A glutamine sits on a helix of an ester cyclase from Mycobacteriaceae, flanked by a glutamate and a phenylalanine. Together with nearby strands and loops, this helix forms the site for a nanobody binder. Every structure and every effect on binding described here is computed, not measured.

The target: MASTRAELEDLYRRYLNACNDHDIDRMSTFYSGAIRVNDSPMPPGAVAEQFAPIFAAFPDWRWEVRGLAIDGDLISLRFEVGGTHLGTFAGVPGTNRRVSIPEFTIYRVEDQLFADVWDLSDMTSLLAQISH

The starting nanobody: QVQLVESGGGLVRTGGSLRLSCAASGSIVGDYIVKWYRQAPGLQREWIATIYRKYPPEYASSVEGRFTGSRENEETVYLYLNNLEPEDTAVYYCEVFLPLLQLNYWGQGTQVTVSS

Predicted starting complex, target first:
Amino acid sequence: MASTRAELEDLYRRYLNACNDHDIDRMSTFYSGAIRVNDSPMPPGAVAEQFAPIFAAFPDWRWEVRGLAIDGDLISLRFEVGGTHLGTFAGVPGTNRRVSIPEFTIYRVEDQLFADVWDLSDMTSLLAQISH
Amino acid sequence: QVQLVESGGGLVRTGGSLRLSCAASGSIVGDYIVKWYRQAPGLQREWIATIYRKYPPEYASSVEGRFTGSRENEETVYLYLNNLEPEDTAVYYCEVFLPLLQLNYWGQGTQVTVSS
Repeated sequence: MASTRAELEDLYRRYLNACNDHDIDRMSTFYSGAIRVNDSPMPPGAVAEQFAPIFAAFPDWRWEVRGLAIDGDLISLRFEVGGTHLGTFAGVPGTNRRVSIPEFTIYRVEDQLFADVWDLSDMTSLLAQISH
Repeated sequence: QVQLVESGGGLVRTGGSLRLSCAASGSIVGDYIVKWYRQAPGLQREWIATIYRKYPPEYASSVEGRFTGSRENEETVYLYLNNLEPEDTAVYYCEVFLPLLQLNYWGQGTQVTVSS
């Protein structure tokens, strides 16, 4: 059965809470065993573990929702994301600078799990903000 | 700035072994996914292995059971090539890849030549 809009909103709220708690283990429970990230298959644990370097470098990294749309089984998000650059990131030691960038993500949900994630964030801007 | 260097290639006989390495300055290799590819003359680049930060490695079926990837320190990822066959002759490349950061670094490759 297809999920209702209310069910998808609840699913996303719970996932976002895990993300903003930096709870990699809890995040991984939201991913389908067959999840694809930007069209590439990836094991759920590997998907979640990719966030570890970001959380280590920016201990206060936070996703702030700026727009949310749900259509069928798709959840579309526009975020403002950022934190304080305290650890090494992309070879750059912590600068104590605050960073903020936009991020857009589309999730396709199947059986209350994320089966596809399409993500784009402004990493060029992030790197510029910490290299200045 | 990240500089990525593959090494460990060479000439070996059928059935021989080599250890390739992929090293990057600033410990970036230790923090990111490392993918190995190879390109034989006249063919397209072929994915052969993915070495995750903490998740078990994945391999292409053509090399599974013969090639083993590992992270032995924070600066270097290795690919052990065992039971080499002439069909394994290729230039081997590593790529540092983190999709969420959209950062891709490639080395210039290391030649592996397997003789009869």

Numbering runs sequentially along each chain, without an antibody scheme. The glutamine is the target's Q50. At the start, the binder's CDR1 touches Q50 and A90, CDR2 lies along P43 to E49, and CDR3 reaches Q50, F51, F89, S121 and M123. Each variant is built on the best design so far, the incumbent, and compared with it.

Is the variant with Y52L and L101V predicted to bind worse than the incumbent?

Result: Yes, far worse. In the starting design, Y52 in CDR2 rests on the target's P43 and A46, and L101 in CDR3 meets its F89 and M123. With both side chains smaller, the binder cannot be placed reliably, and neither change can be blamed alone.

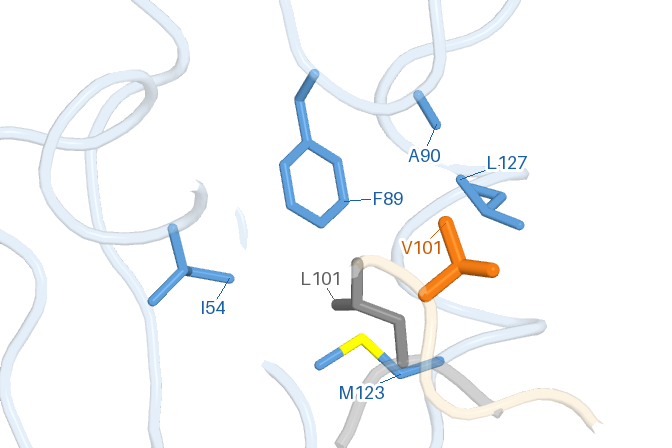
L101V near the target's F89 and M123, with the old side chain gray, the new one orange and target residues blue. These views use one predicted model apiece and draw its polar contacts as dashes; only those that persist from model to model count as bonds in the text.

Which tag fits the prediction for L98F: better, worse or tie?

Result: Tie. This CDR3 leucine only grazes the target's Q50, and phenylalanine finds no lasting partner, so the extra bulk seems to add nothing. The leucine stays.

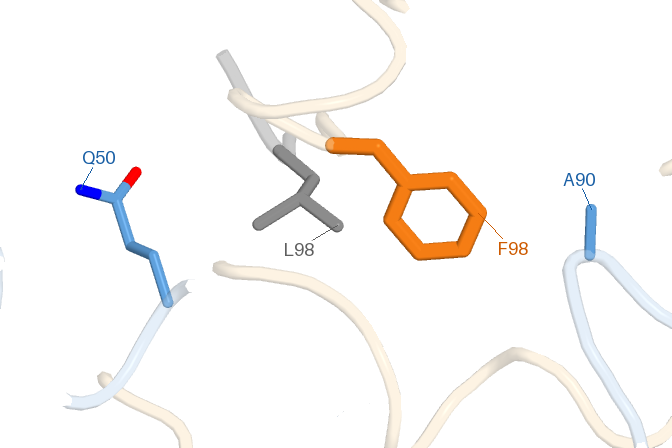
L98F with the target's Q50 and A90.

If Y52R and Y55W go into the binder, is the modelled complex more or less stable?

Result: Much less stable. Both CDR2 tyrosines lie against the target's P43 and A46, and Y55 also covers G45. No dependable pose emerges with arginine and tryptophan. Charge or bulk may suit this small, nonpolar patch poorly, but the changes are not separated.

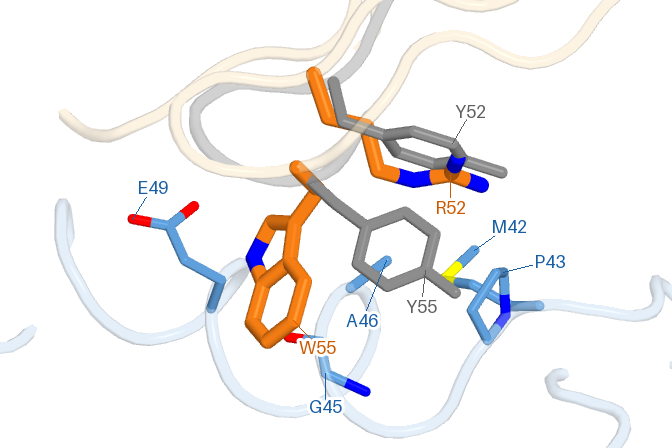
Y52R and Y55W, laid onto the earlier design's pose, with the target's P43, G45 and A46.

Is Y55N expected to bind worse than the incumbent?

Result: No, better, and it becomes the incumbent. Asparagine trades the tyrosine's packing for a hydrogen bond to the backbone of the target's A46, suggesting that a short polar group suits this spot. The binder's E58 leaves P43, but its K54 gains a salt bridge to E49, and its P99 and L100 reach the target's M42 and V37.

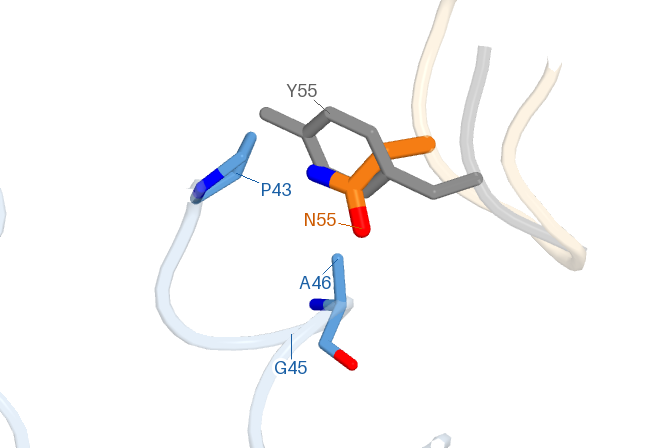
Y55N beside the target's P43, G45 and A46.

Is Y52L with Q102L predicted to be better, worse or a tie?

Result: Far worse, with no trustworthy pose. Besides removing the ring at 52, the variant replaces a CDR3 glutamine that touches the target's L120 and hydrogen-bonds to the backbone of D119 and S121. A leucine side chain cannot form such bonds, although Y52L could account for the loss by itself.

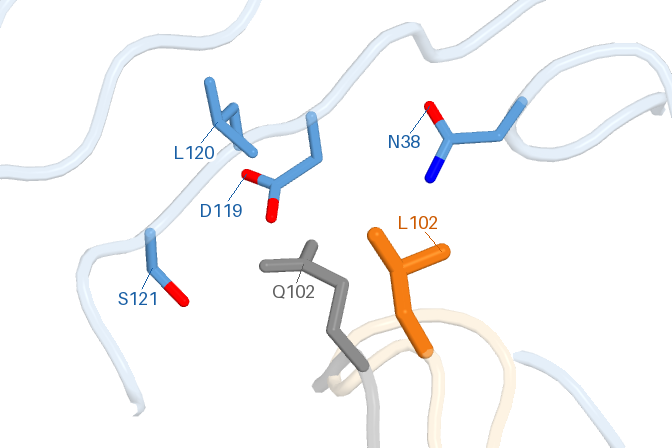
Q102L with the target's D119, L120 and S121.

With D31R and F97S, is the computed complex more or less stable?

Result: More stable, and both are carried forward. In CDR1, D31 rests on the target's P53, whereas arginine only brushes P53, A56 and T88. CDR3 position 97 has no regular target contact either way. The binder's L101 gains the target's I54, while its P99 and L100 lose packing on Q50 and its Q102 on L120. These contacts do not clearly explain the gain.

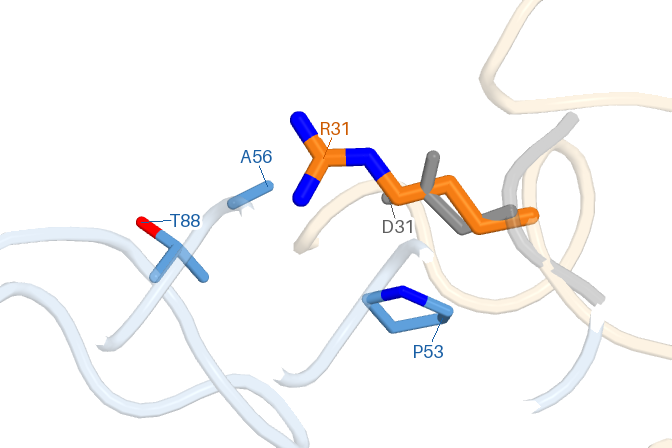
D31R near the target's P53, A56 and T88.

Does Y32W weaken predicted binding?

Result: No, it improves it, and the tryptophan stays. The CDR1 tyrosine touches the target's P53, while tryptophan extends from there to F89 and A90. The broader ring probably helps by spanning nonpolar surfaces on both helix and loop. Elsewhere, the binder's L101 gains the target's F51, and its I33 loses M42.

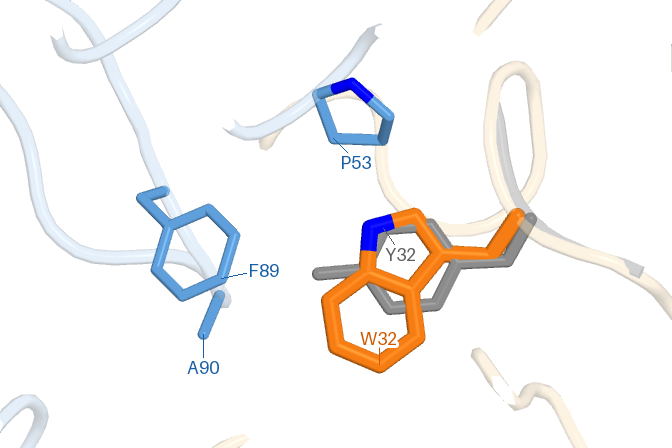
Y32W with the target's P53, F89 and A90.

Which tag does the prediction give L98Y: better, worse or tie?

Result: Worse, by a wide margin. L98 now lies against the target's Q50 and P53. Tyrosine keeps those contacts, adds F89 and hydrogen-bonds to the Q50 backbone, but the binder's L101 loses F51. The tyrosine may disturb its neighbors' fit, although phenylalanine was tolerated in the starting design. Extra contacts do not guarantee a gain.

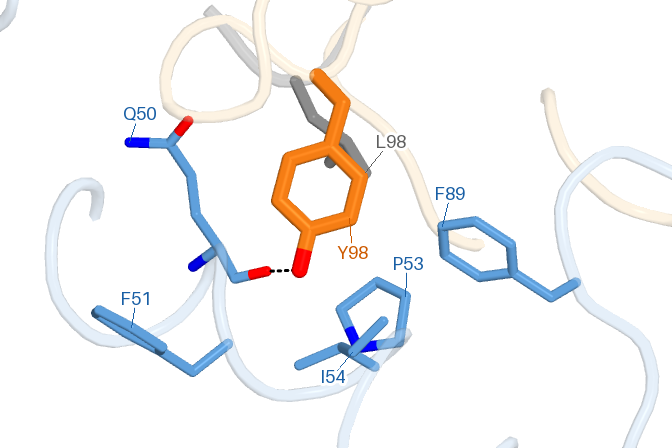
L98Y among the target's Q50, F51, P53 and F89.

Would R53K make the modelled complex more or less stable?

Result: About equally stable, so it is not kept. The CDR2 arginine forms a salt bridge with the target's E49, while lysine simply leans on it. That bridge appears dispensable, perhaps because the binder's K54 also pairs with E49.

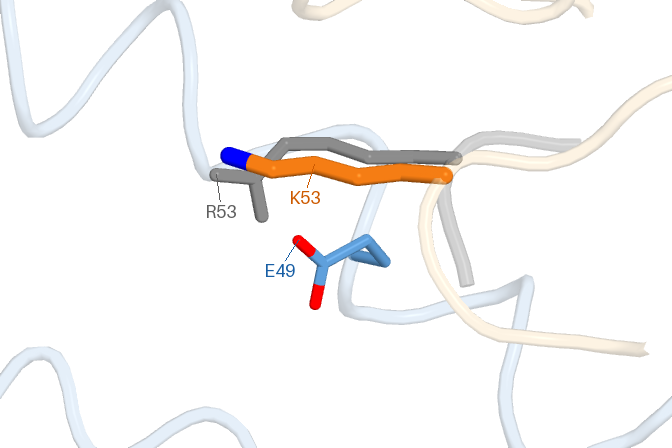
R53K beside the target's E49.

Is G26P predicted to bind worse than the incumbent?

Result: No, they are comparable, and glycine stays. This CDR1 position skims the target's T88, and proline makes no consistent contact. The binder's K54 loses its salt bridge to E49, while its R31 and R53 gain packing on the target's P53 and E49, respectively.

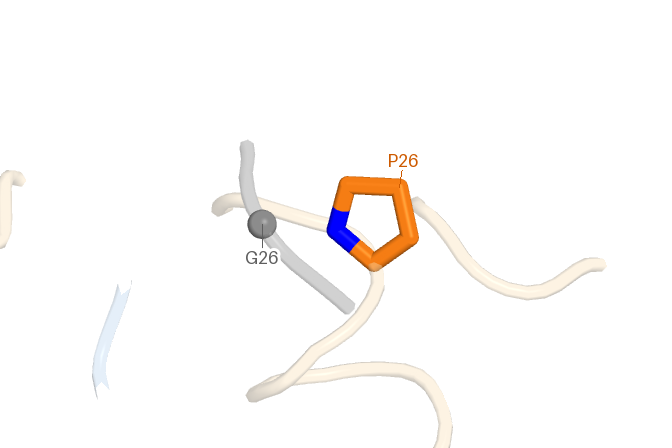
G26P, with the old binder laid onto the new pose and no target residue close enough to draw.

For G26S with I33V, is the prediction better, worse or a tie?

Result: Far worse. In CDR1, serine grazes the target's G91 instead of T88, and valine loses the isoleucine's contact with Q50. The binder's P99 picks up Q50 but loses its backbone hydrogen bond to N38, and its I28 comes away from A90. The cost may be spread across both loops and cannot be assigned to either change.

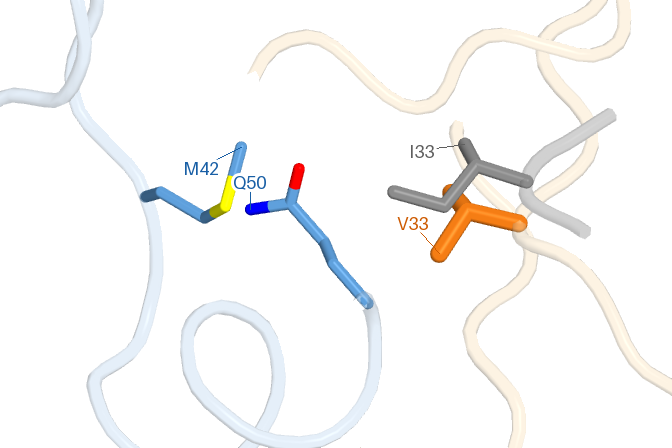
I33V near the target's M42 and Q50.

If L101H goes in, is the complex expected to be more or less stable?

Result: About equally stable, and leucine remains. Histidine keeps the leucine's contacts with the target's F51, I54 and M123, and adds packing on Q50 and a hydrogen bond to its backbone. The binder's I33 and N55 gain M42 and P43, while its W32 loses F89. A ring fits, but its polarity may offset the gains in these greasy surroundings.

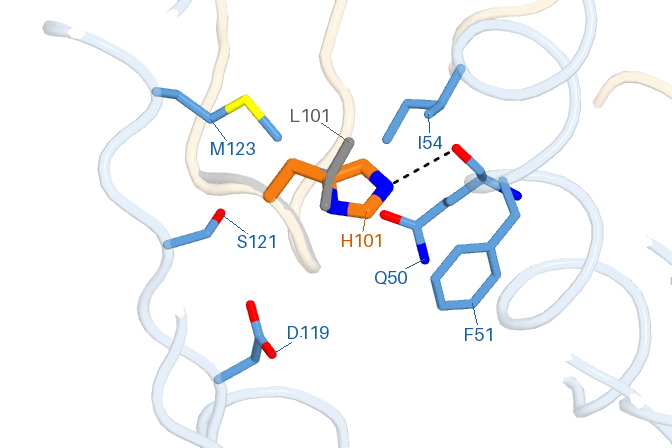
L101H among the target's Q50, F51, I54 and M123.

Does the variant with R53P and L101F bind worse in the prediction?

Result: No, better, and it takes over as incumbent. Proline gives up the salt bridge to the target's E49. Phenylalanine contacts Q50, F51, I54 and M123, as histidine does, but with a nonpolar ring. The binder's L100 gains a backbone hydrogen bond to N38 and its I33 gains M42, while its W32 loses F89. Better nonpolar packing is a plausible cause, but proline could also help by stiffening CDR2.

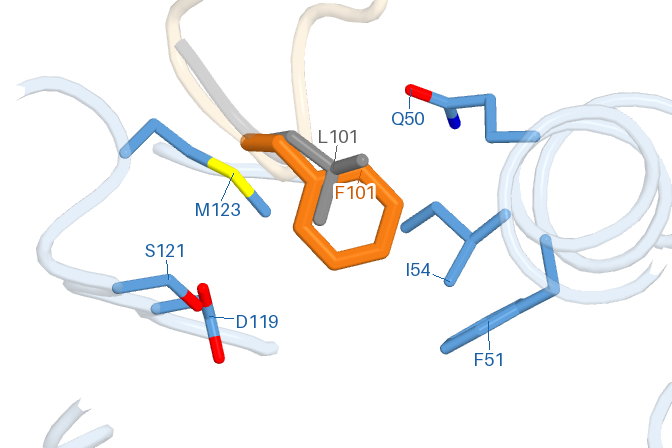
L101F among the target's Q50, F51, I54 and M123.

Which predicted tag suits Y105F: better, worse or tie?

Result: Tie, so tyrosine stays. This CDR3 residue makes only glancing contact with the target's A90 and L127. Phenylalanine settles on A90 and the binder's W32 regains F89, with no clear benefit.

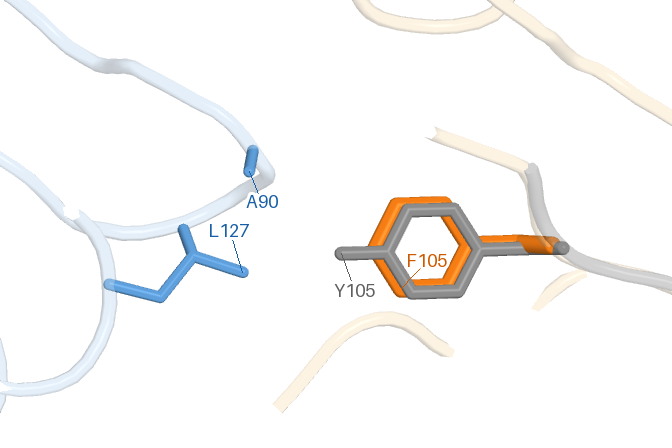
Y105F with the target's A90 and L127.

Does Y52N leave the computed complex more or less stable?

Result: Less stable, and it is dropped. Asparagine loses the tyrosine's hold on the target's P43 and A46. This lone change suggests that the ring's packing matters, consistent with the poor predictions for every variant carrying leucine or arginine here.

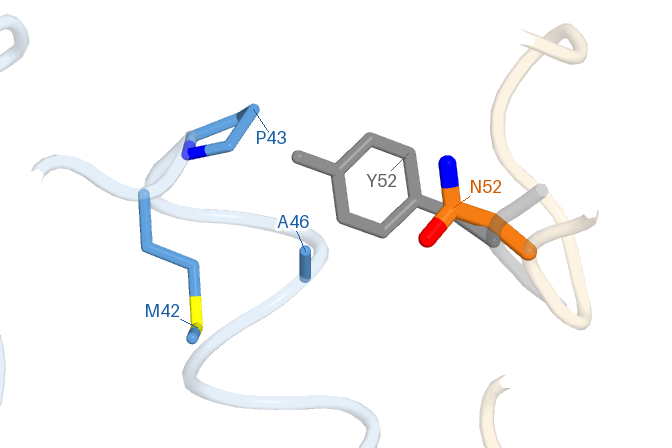
Y52N near the target's M42, P43 and A46.

Is I33V alone predicted to bind worse than the incumbent?

Result: No, they are comparable, and isoleucine stays. Valine loses contact with the target's M42 and Q50 at no evident cost. The earlier drop may therefore reflect G26S, the combination or the different incumbent.

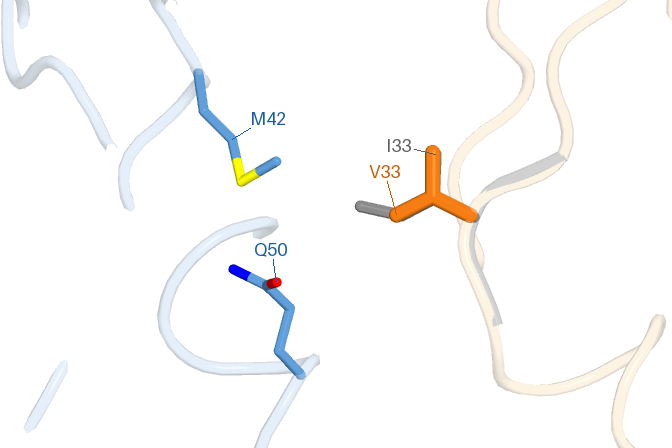
I33V with the target's M42 and Q50.

The best design carries D31R, Y32W, R53P, Y55N, F97S and L101F. It has a confidently modelled interface and is predicted to bind far better than the start.

Its sequence: QVQLVESGGGLVRTGGSLRLSCAASGSIVGRWIVKWYRQAPGLQREWIATIYPKNPPEYASSVEGRFTGSRENEETVYLYLNNLEPEDTAVYYCEVSLPLFQLNYWGQGTQVTVSS

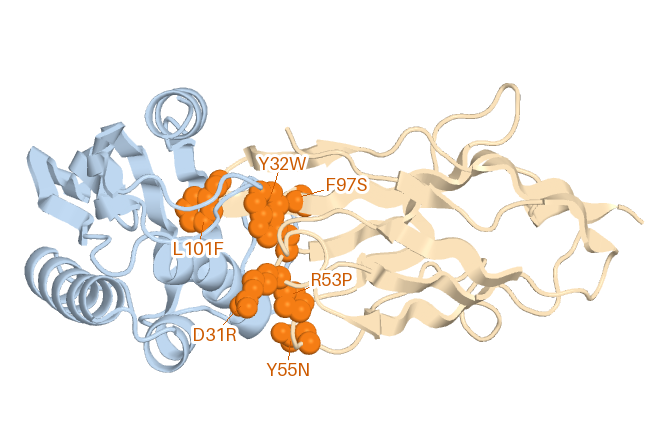
The final complex, with the target pale blue, the binder pale orange and side chains that differ from the start as orange spheres.

The predictions favor a CDR3 with nonpolar side chains at its center. The binder's L100 meets the target's V37, F51, V117 and D119, its F101 meets Q50, F51, I54 and M123, and its L103 meets F89 and M123. Hydrogen bonds involving backbone atoms tie the binder's P99, L100 and Q102 to the target's N38, Q50 and D119.

Around that center, they favor tryptophan at binder position 32 against the target's P53 and A90, tyrosine at 52 over P43 and A46, and a short polar asparagine at 55 for the A46 backbone. The binder's K54 pairs with E49, while a positive charge at binder position 53 appears optional. The changes to avoid are replacing Y52, putting tyrosine at 98, and combining G26S with I33V.